# Fitting a nanobody to a helical face of a DUF892 family protein

## The starting design

The target is a DUF892 family protein from Nocardioides, and the sequence may be one domain of it: MPEDIDDEFARRLREVTASVAGLDEEEALQLLEIRLKQVQINGQARHRLSLARARGTLALALGNRAEPDMIASLETMVSTIEESGPPEAVSWDSQSVDPDSPAYDPELAANQAELLECHHQNAVAILRLIAQISVSGDEPELVATLERFLDHDLDAISELEAR

The binder is a nanobody (VHH) of 121 residues, the first template: QVQLQESGGGLVQAGGSLRLSCAASGRIPDIYAMGWYRQAPGKERELVATIFDGYYRNYADSVRGRFTIARDNAKNTVYLQMNSLNPEDTAVYYCNAIDDFFYEGKIDLYWGQGTQVTVSS

Predicted starting complex, target first:
């Protein structure tokens, strides 16, 4: 049977405790603080992925001129995610995603890789749509809207690759 | 490809309840979002509820608090629990699904054939 959220919390706590075994007290406390912050950051990383997927889907729907009901639904999905997420981004450092670091968090590294891939795929899909629409030459407002979506993905890629 | 099969529609008295089901088969787990739309005679199709990314839910204002959408990922099935039904809920209810958008730069949309819900006064 799948574990509930209390079981997931217990699993994460055991992983944190194991990660400090064998360290002196100061090292253990520093790593524990990092690990506890990383639990929060992983939830935020999943939120960013959800938002990137919803925005990508909305951009595709706009570029393909989906029915107004679908556009409105997707706009509401984006707003729902924006309103549900943590109020601020929590940055992580390169040590959390460096497999040679004692602060390494493989779940965070996987989440960052998935988020980066999502933004890359959004950017490719949006560029393809802009190219298709630009051949007809008739939709400057739609192209401008898609360029704004593209700018969000390119900014995110730059941020994630600088880390 | 995704195929959608609705069930659970029927005739119910005002104030009653129904539970609609929509089973998805095919390319699983490629489904990003599932939801329900409805169309009453002579009206445009309208959104009822969606569930996406395994957690987020959205409801039309006319059904909020009365309808609940849920998804069973193991069965790849979405449910719409419809409580406190009134005659204005009478419509054909359609399940839909949105496939993963990023593979070909296209949105893939799948619709069921619909199930009739009739609420008598």
């Amino acid at each position: 049977m799948p574990e509930d959220i209390d079981d997931e919390f217990a699993r994460r706590l055991r992983e944190v405790t194991a990660s400090v075994a064998g360290l002196d007290e100061e090292e253990a406390l520093q790593l524990l603080e990092i690990r506890l912050k990383q639990v929060q950051i992983n939830g935020q990383a999943r939120h960013r992925l959800s938002l990137a997927r919803a925005r990508g889907t909305l951009a595709l729907a706009l570029g393909n001129r989906a029915e107004p009901d679908m556009i409105a639904s997707l706009e509401t999905m984006v707003s729902t995610i924006e309103e549900s997420g943590p109020p601020e981004a929590v940055s992580w450092d390169s040590q959390s995603v460096d497999p040679d670091s004692p602060a390494y968090d493989p779940e965070l590294a996987a989440n960052q890789a998935e988020l980066l891939e999502c933004h890359h795929q959004n950017a490719v899909a949006i560029l393809r749509l802009i190219a298709q629409i630009s051949v007809s030459g008739d939709e400057p407002e739609l192209v401008a809207t898609l360029e704004r979506f593209l700018d969000h993905d390119l900014d995110a890629i730059s941020e994630l690759e600088a880390r | 490809q995704v195929q959608l099969q609705e069930s659970g529609g029927g005739l119910v008295q005002a104030g009653g309840s129904l539970r609609l089901s929509c089973a998805a088969s095919g390319r699983i787990p490629d489904i990003y979002a599932m939801g329900w739309y409805r169309q009453a005679p002579g009206k445009e199709r309208e959104l009822v509820a969606t569930i996406f990314d395994g957690y987020y839910r959205n409801y039309a204002d006319s059904v909020r608090g009365r309808f609940t959408i849920a998804r069973d990922n193991a069965k790849n099935t979405v449910y719409l629990q419809m409580n406190s039904l009134n005659p204005e809920d009478t419509a054909v209810y359609y399940c839909n699904a949105i496939d993963d958008f990023f593979y070909e730069g296209k949105i893939d949309l799948y619709w069921g054939q619909g199930t009739q819900v009739t609420v008598s006064s």

Structures and outcomes alike are computed, not measured, so "binding" here always means a model's prediction. Residues are numbered sequentially along each chain, not by an antibody scheme.

In the starting model, the nanobody sits across target helices. In CDR2, Phe52 and Tyr56 cover a patch that includes the target's Met77 and Ile81, while Asp53 hydrogen-bonds to its Ser50. In CDR3, Ile107 rests on the target's Thr57, Leu60 and Ala61, Ile98 and Leu109 touch its Met70, and Asp100 forms a salt bridge with its Arg53. Tyr32 of CDR1 also lies against that arginine. At the framework edge, Arg45 pairs with the target's Glu67 and Tyr37 sits on its Asp69.

## CDR2 and the base and tip of CDR3

Problem: Tyr56 in CDR2 lies against the target's Ser50, Thr80, Ile81 and Ser84. Can an aliphatic side chain do this job, as in the mutation Y56I?

Solution: This design is inferior by the score, and the template stays. The model does not settle on a reliable placement for the binder, so the new contacts cannot be read. A likely reason is the loss of the aromatic ring, which suits a patch that is part greasy and part polar.

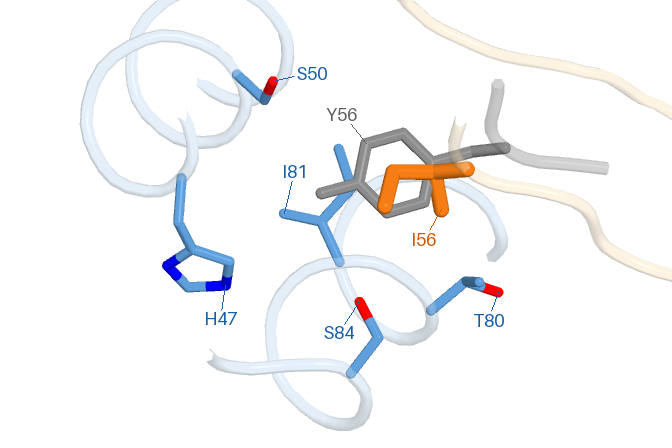
Close-up of Y56I, with the old side chain in gray, the new one in orange and the target's His47, Ser50, Thr80, Ile81 and Ser84 in blue. Throughout, dashed lines are the polar contacts of just the one model drawn; the text follows the consensus of the predictions, so the two can differ.

Problem: Phe101, near the tip of CDR3, has no lasting contact with the target. What does F101A change by trimming it to a methyl group?

Solution: Predicted binding is about as strong as before, and the template is kept. Ala101 touches nothing either, which probably explains the result. Elsewhere, the binder's Tyr37 gains a hydrogen bond to the target's Ser73, Asp53 a salt bridge with Arg53, and Tyr55 a contact with Ile5, while Arg45 loses Glu67.

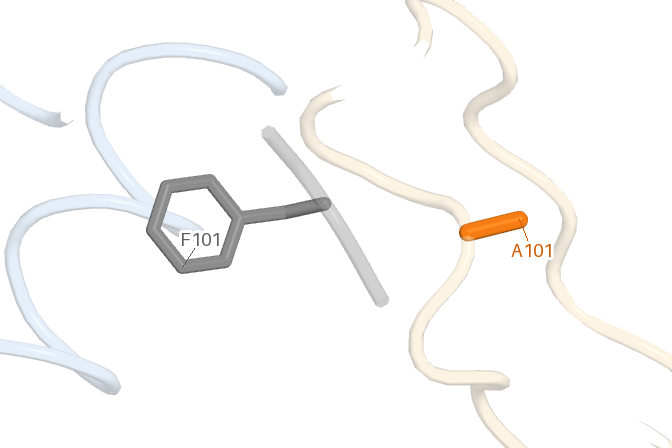
Close-up of F101A, with the old binder laid onto the new pose and no target residue close enough to be drawn.

Problem: Ile98, at the base of CDR3, rests on the target's Met70. Is the slightly shorter side chain of I98V enough?

Solution: The design comes out behind in the prediction, so the template does not change. No trustworthy pose emerges, and the contacts of Val98 stay unknown. Valine is just as greasy but smaller, so it may fill the space beside the methionine less well.

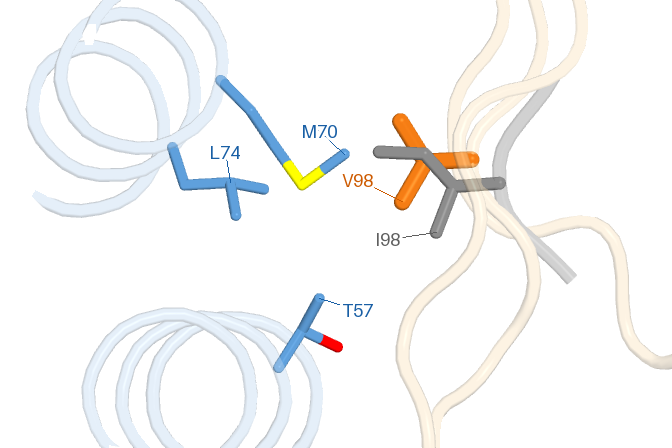
Close-up of I98V, with the target's Thr57, Met70 and Leu74.

Problem: Three mutations arrive together: F52A, D100W and F101Y. Phe52 covers the target's Met77 and Ile81, Asp100 pairs with its Arg53, and Phe101 touches nothing lasting. How does the combination fare?

Solution: Predicted affinity is lower, and the template carries on unchanged. Again the modelled placement is too uncertain to read. The set removes a large greasy side chain and a negative charge facing an arginine, either of which could hurt, but nothing here separates the three.

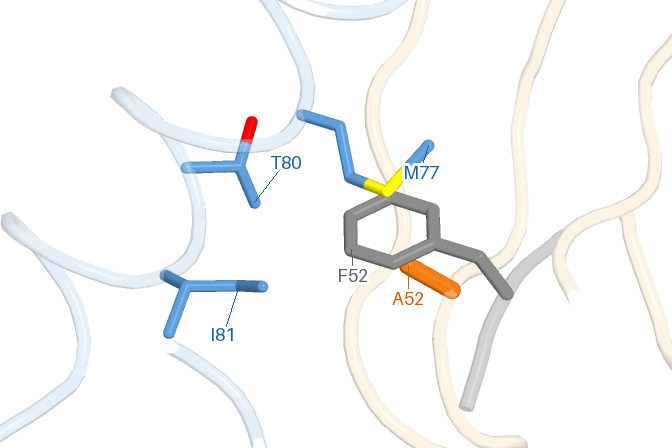
Close-up of F52A, with the target's Met77, Thr80 and Ile81.

## CDR1 and the long arm of CDR3

Problem: Tyr32 in CDR1 lies against the target's Arg53. Does its hydroxyl matter, or will Y32F serve as well?

Solution: The two are level by the score, and the template remains. Phe32 still covers Arg53 and now reaches the target's Ala54 and Thr57. The binder's Ile107 also gains Met70, while Arg45 loses Glu67. The aromatic ring, present in both versions, probably does most of the work here.

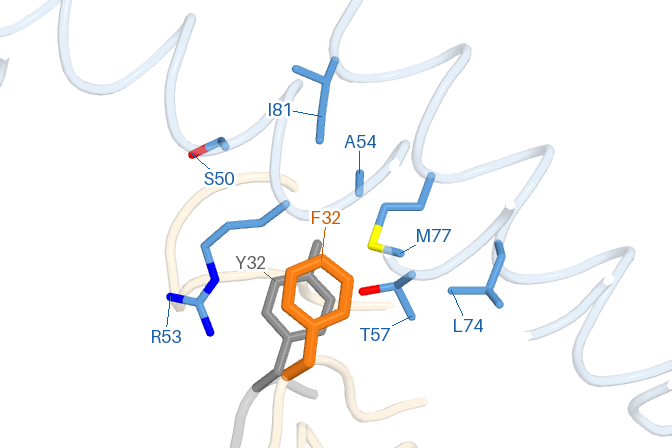
Close-up of Y32F, with the target's Ser50, Arg53, Ala54, Thr57, Leu74, Met77 and Ile81.

Problem: Lys106 in CDR3 only grazes the target's Leu60 and Asn64. What happens when K106R swaps one positive side chain for another?

Solution: Nothing much: predicted affinity is essentially unchanged, and so is the template. Arg106 merely brushes Leu60. The salt bridge to the target's Arg53 passes from the binder's Asp100 to its Asp53, and Ile107 gains Met70. The charge is the same and the contact slight in both versions, which fits the flat result.

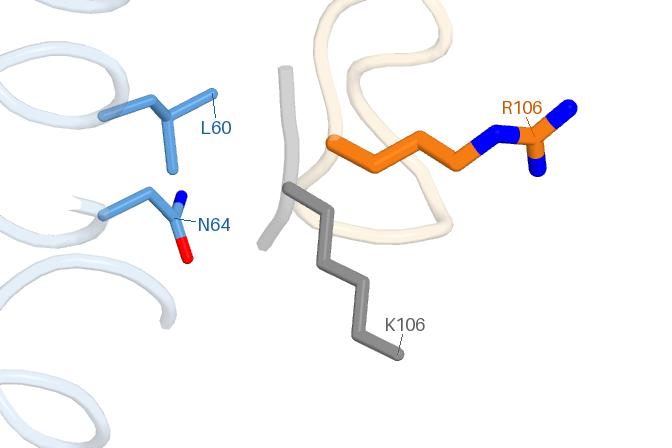
Close-up of K106R, with the target's Leu60 and Asn64.

Problem: Another trio, all in CDR3, is N96T, Y103S and I107V. Asn96 just reaches the target's Met70, Tyr103 has no lasting contact, and Ile107 lies on Thr57, Leu60 and Ala61. What do they do together?

Solution: This design is superior by the score and becomes the new template, carrying all three mutations. Val107 sits on the target's Leu60 and Met70, while Thr96 and Ser103 make no lasting contact. The binder's Asp53 takes over the salt bridge to Arg53 from Asp100, Phe102 gains Asn122, and Arg45 loses Glu67. The contacts do not show which mutation helps; at most, valine at 107 is still greasy enough for this patch.

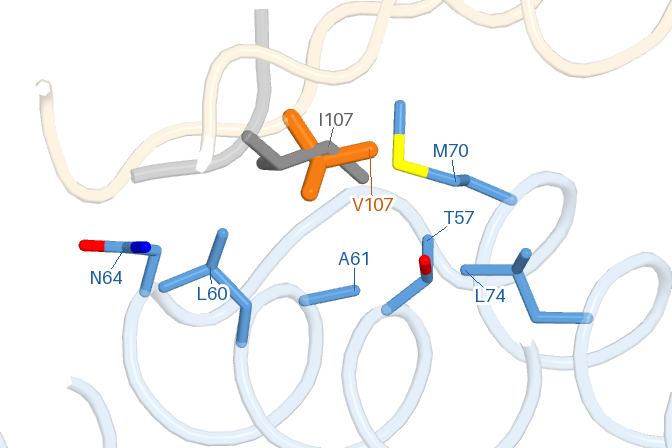
Close-up of I107V, with the target's Thr57, Leu60, Ala61, Asn64, Met70 and Leu74.

Problem: Val107 now rests on the target's Leu60 and Met70. Can the side chain shrink further, with V107A?

Solution: Predicted binding is far weaker, and the template holds. The model finds no dependable pose, so what Ala107 touches cannot be said. The likely cause is that a single methyl group offers too little greasy surface for a leucine and a methionine.

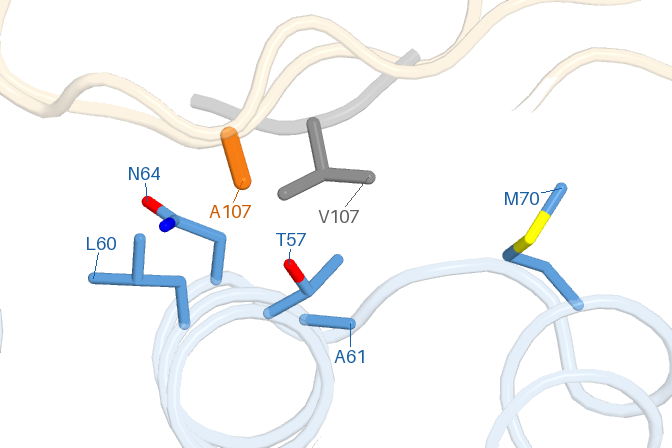
Close-up of V107A, with the target's Thr57, Leu60, Ala61, Asn64 and Met70.

Problem: Gly105 in CDR3 has no side chain, but its backbone hydrogen-bonds to the target's Asn64. What does a small hydroxyl add in G105S?

Solution: The design comes out ahead in the prediction, and G105S joins the template. Ser105 keeps the backbone bond to Asn64, while its side chain hydrogen-bonds to the target's Arg128 and to the backbone of Ala125, and also touches Leu129. The backbone of the binder's Phe102 gains a bond to Arg128 as well. A small polar group probably suits this spot because it can form these bonds without needing much room.

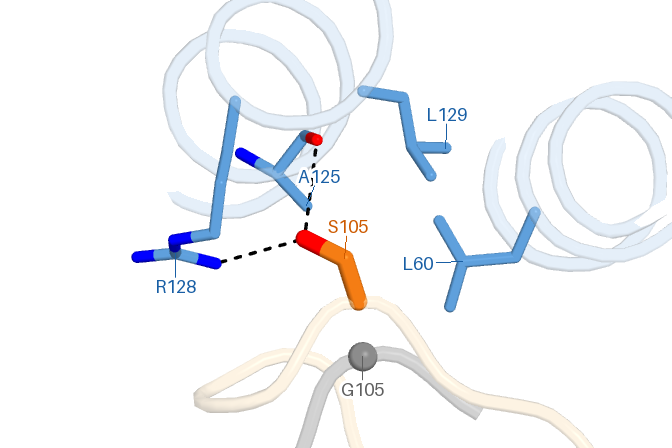
Close-up of G105S, with the target's Leu60, Ala125, Arg128 and Leu129.

Problem: Ser105 now holds the target's Asn64, Ala125, Arg128 and Leu129. Would the long, charged side chain of S105R hold them too?

Solution: Predicted affinity is far lower, and the serine stays in the template. Arg105 keeps no lasting contact. The binder's Phe102 loses Asn122 and its backbone bond to Arg128, and Asp100 loses a hydrogen bond to Thr57; new contacts from Asp53 to Arg46 and from Val107 to Thr57 do not make up for this. Arginine is bulky and would bring positive charge towards the target's own Arg128, a plausible reason for the loss.

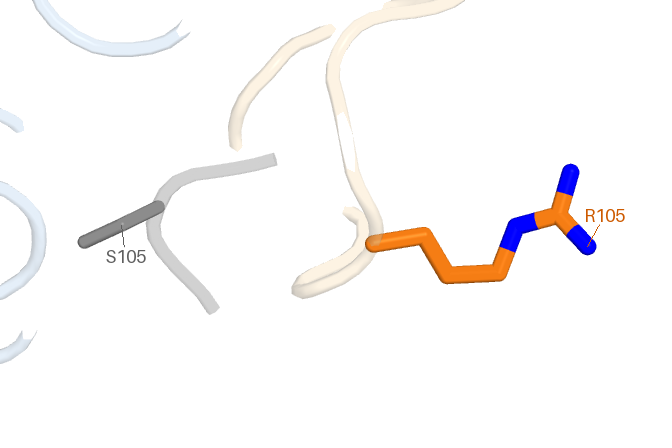
Close-up of S105R, with the old binder laid onto the new pose and no target residue close enough to be drawn.

## The CDR1 edge beside the framework

Problem: Ala33 in CDR1 makes no lasting contact with the target. Can A33F put a large aromatic ring to use there?

Solution: Predicted binding is stronger, and the template now includes Phe33. The ring lies against the target's Met70 and Leu74. Around it, the binder's Tyr37 gains a hydrogen bond to Ser73, Arg45 regains Glu67, and Ile98 reaches Thr57, while Asn58 loses Thr76 and Val107 loses Met70. The likely gain is greasy surface laid on greasy surface that the alanine left uncovered.

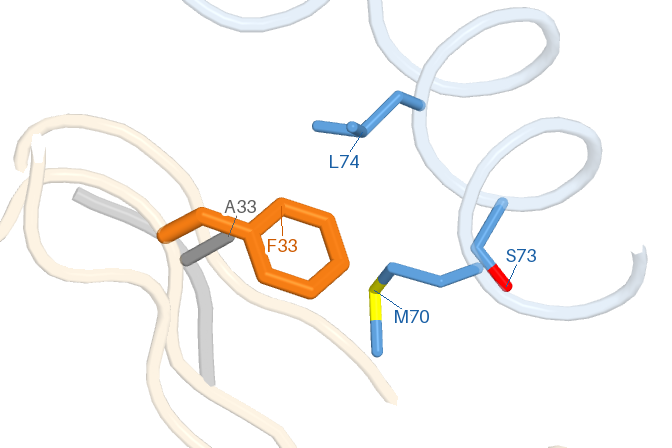
Close-up of A33F, with the target's Met70, Ser73 and Leu74.

## CDR2 and its neighbours in CDR3

Problem: F52W, R57A and F102L come as a set. Phe52 covers the target's Arg53, Ala54, Met77 and Ile81; Arg57 grazes Thr80; Phe102 lies against Gly56, Leu60, Gln121 and Ala125, and its backbone bonds to Arg128. How does the set compare?

Solution: It is neither ahead nor behind by the score, and the template is retained. Trp52 touches the same four residues as Phe52, and Ala57 still only grazes Thr80. Leu102 keeps Leu60 and Gln121 but loses the rest. The binder's Asp53 loses Ser50 and Arg53, while Tyr32 gains a hydrogen bond to Arg53. Gains and losses may offset each other, though the individual effects stay hidden.

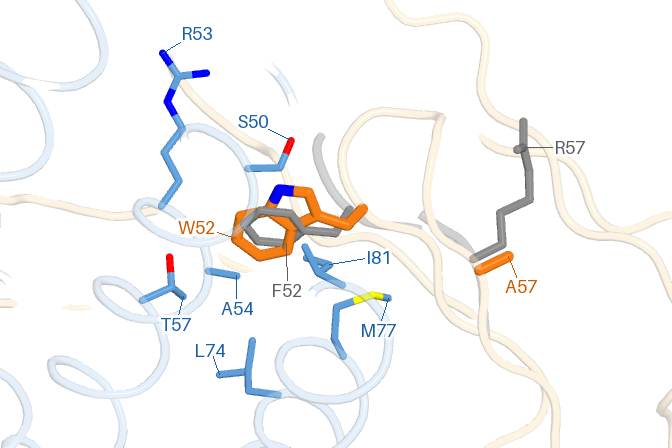
Close-up of F52W and R57A, with the target's Ser50, Arg53, Ala54, Thr57, Leu74, Met77 and Ile81.

Problem: In the current template, Tyr56 lies against the target's His47, Ser50, Ile81 and Ser84. Does the compact, greasy side chain of Y56V suit the patch?

Solution: The design is inferior by the score, so tyrosine stays. Val56 touches Met77 and Ile81 but gives up His47, Ser50 and Ser84. The binder's Tyr55 picks up a hydrogen bond to Ser50, and Ile98 loses Thr57. Valine is probably too small, and lacks the ring, to span both the greasy and the polar parts.

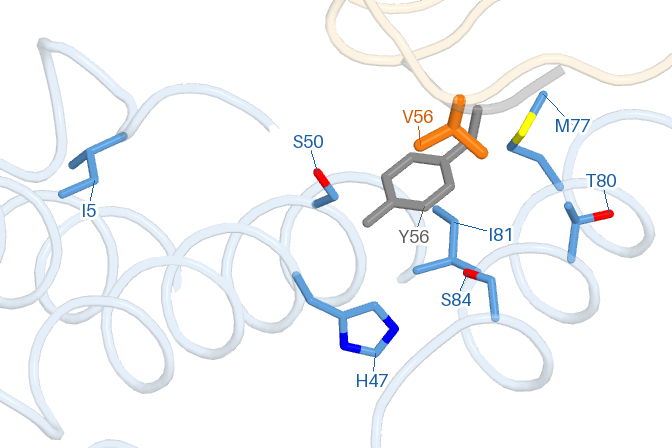
Close-up of Y56V, with the target's Ile5, His47, Ser50, Met77, Thr80, Ile81 and Ser84.

Problem: Gly54, in the CDR2 turn, has no lasting contact with the target. What does a negative charge do there, in G54D?

Solution: The prediction barely moves, and the template is unaltered. Asp54 makes no lasting contact either, so the charge probably has no close partner.

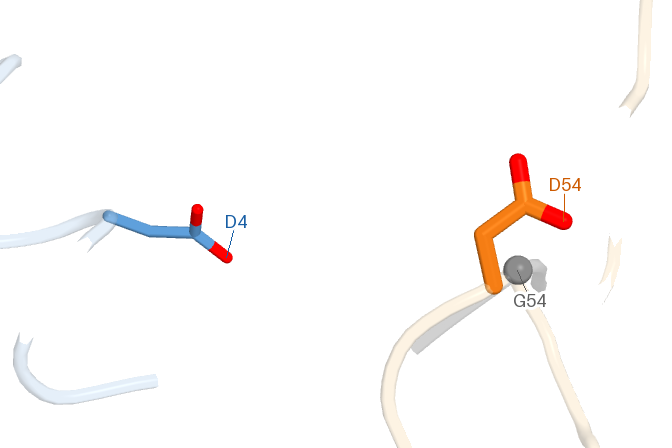
Close-up of G54D, with the target's Asp4.

Problem: G54R, Y56Q and D100Y are combined. Gly54 touches nothing lasting, Tyr56 covers the target's His47, Ser50, Ile81 and Ser84, and Asp100 rests on Thr57 and Leu60 and hydrogen-bonds to Thr57. Does the trio pay off?

Solution: It comes out far behind in the prediction, and the template survives intact. Arg54 does gain a salt bridge with the target's Glu3, but Gln56 keeps only Ser50 and Ile81, and Tyr100 only Leu60. The binder's Phe33 loses Met70, Arg45 loses Glu67, and Ile98 loses Thr57. One new charge pair apparently cannot offset so many losses, though the blame cannot be divided among the three.

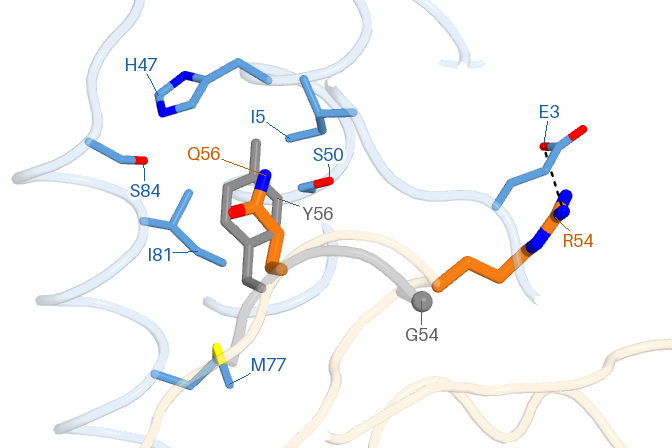
Close-up of Y56Q and G54R, with the target's Glu3, Ile5, His47, Ser50, Met77, Ile81 and Ser84.

Problem: F52H, Y55I and R57K also come together. Phe52 covers the target's Arg53, Ala54, Met77 and Ile81, Tyr55 has no lasting contact, and Arg57 grazes Thr80. Is this more polar version of position 52 workable?

Solution: Predicted affinity is much the same, and the template stands. His52 keeps all four contacts and adds Ser50, including a hydrogen bond to its backbone. Ile55 touches nothing lasting, and Lys57 grazes Met77 and Thr80. The binder's Phe33 trades Met70 for Met77, Val107 gains Met70, Tyr37 loses its bond to Ser73, and Arg45 loses Asp69. An aromatic ring at 52 is kept, which may be why the patch stays covered.

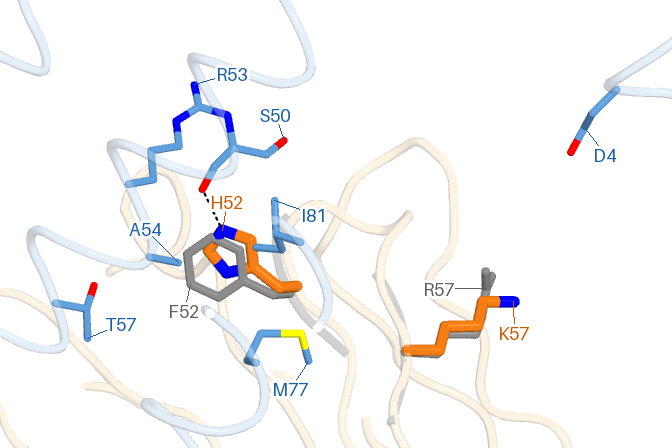
Close-up of F52H and R57K, with the target's Asp4, Ser50, Arg53, Ala54, Thr57, Met77 and Ile81.

The best design overall is the last template, which carries A33F, N96T, Y103S, G105S and I107V and is far superior to the starting design by the score: QVQLQESGGGLVQAGGSLRLSCAASGRIPDIYFMGWYRQAPGKERELVATIFDGYYRNYADSVRGRFTIARDNAKNTVYLQMNSLNPEDTAVYYCTAIDDFFSESKVDLYWGQGTQVTVSS

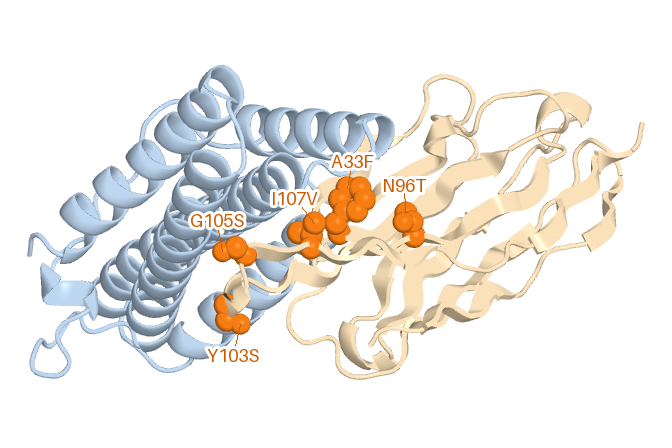
The whole final complex, with the target in pale blue, the binder in pale orange and the side chains that differ from the start as orange spheres.

## What this target wants from a binder

The predictions favor a binder that lays greasy and aromatic side chains over the target's helices and places small polar groups at the rim.

In CDR2, position 56 favors tyrosine: isoleucine and valine are both predicted to be worse, and glutamine appears only in a much weaker trio. Position 52 seems to want a ring, since tryptophan and histidine hold level within their sets, while alanine appears in a set that falls behind. Positions 54 and 57 have little contact to offer.

In CDR1, phenylalanine at 33 is favored for covering the target's Met70 and Leu74, and position 32 accepts tyrosine or phenylalanine.

In CDR3, position 98 favors isoleucine over valine. Position 107 needs a branched greasy side chain: valine sits in an improved trio, and alanine is far worse. Position 105 favors serine, which is small and polar beside the target's Arg128; a bulky arginine there is best avoided. Aspartate at 100 is worth keeping, though its replacements were only tried alongside other mutations. Position 101 tolerates alanine, and 106 accepts either lysine or arginine.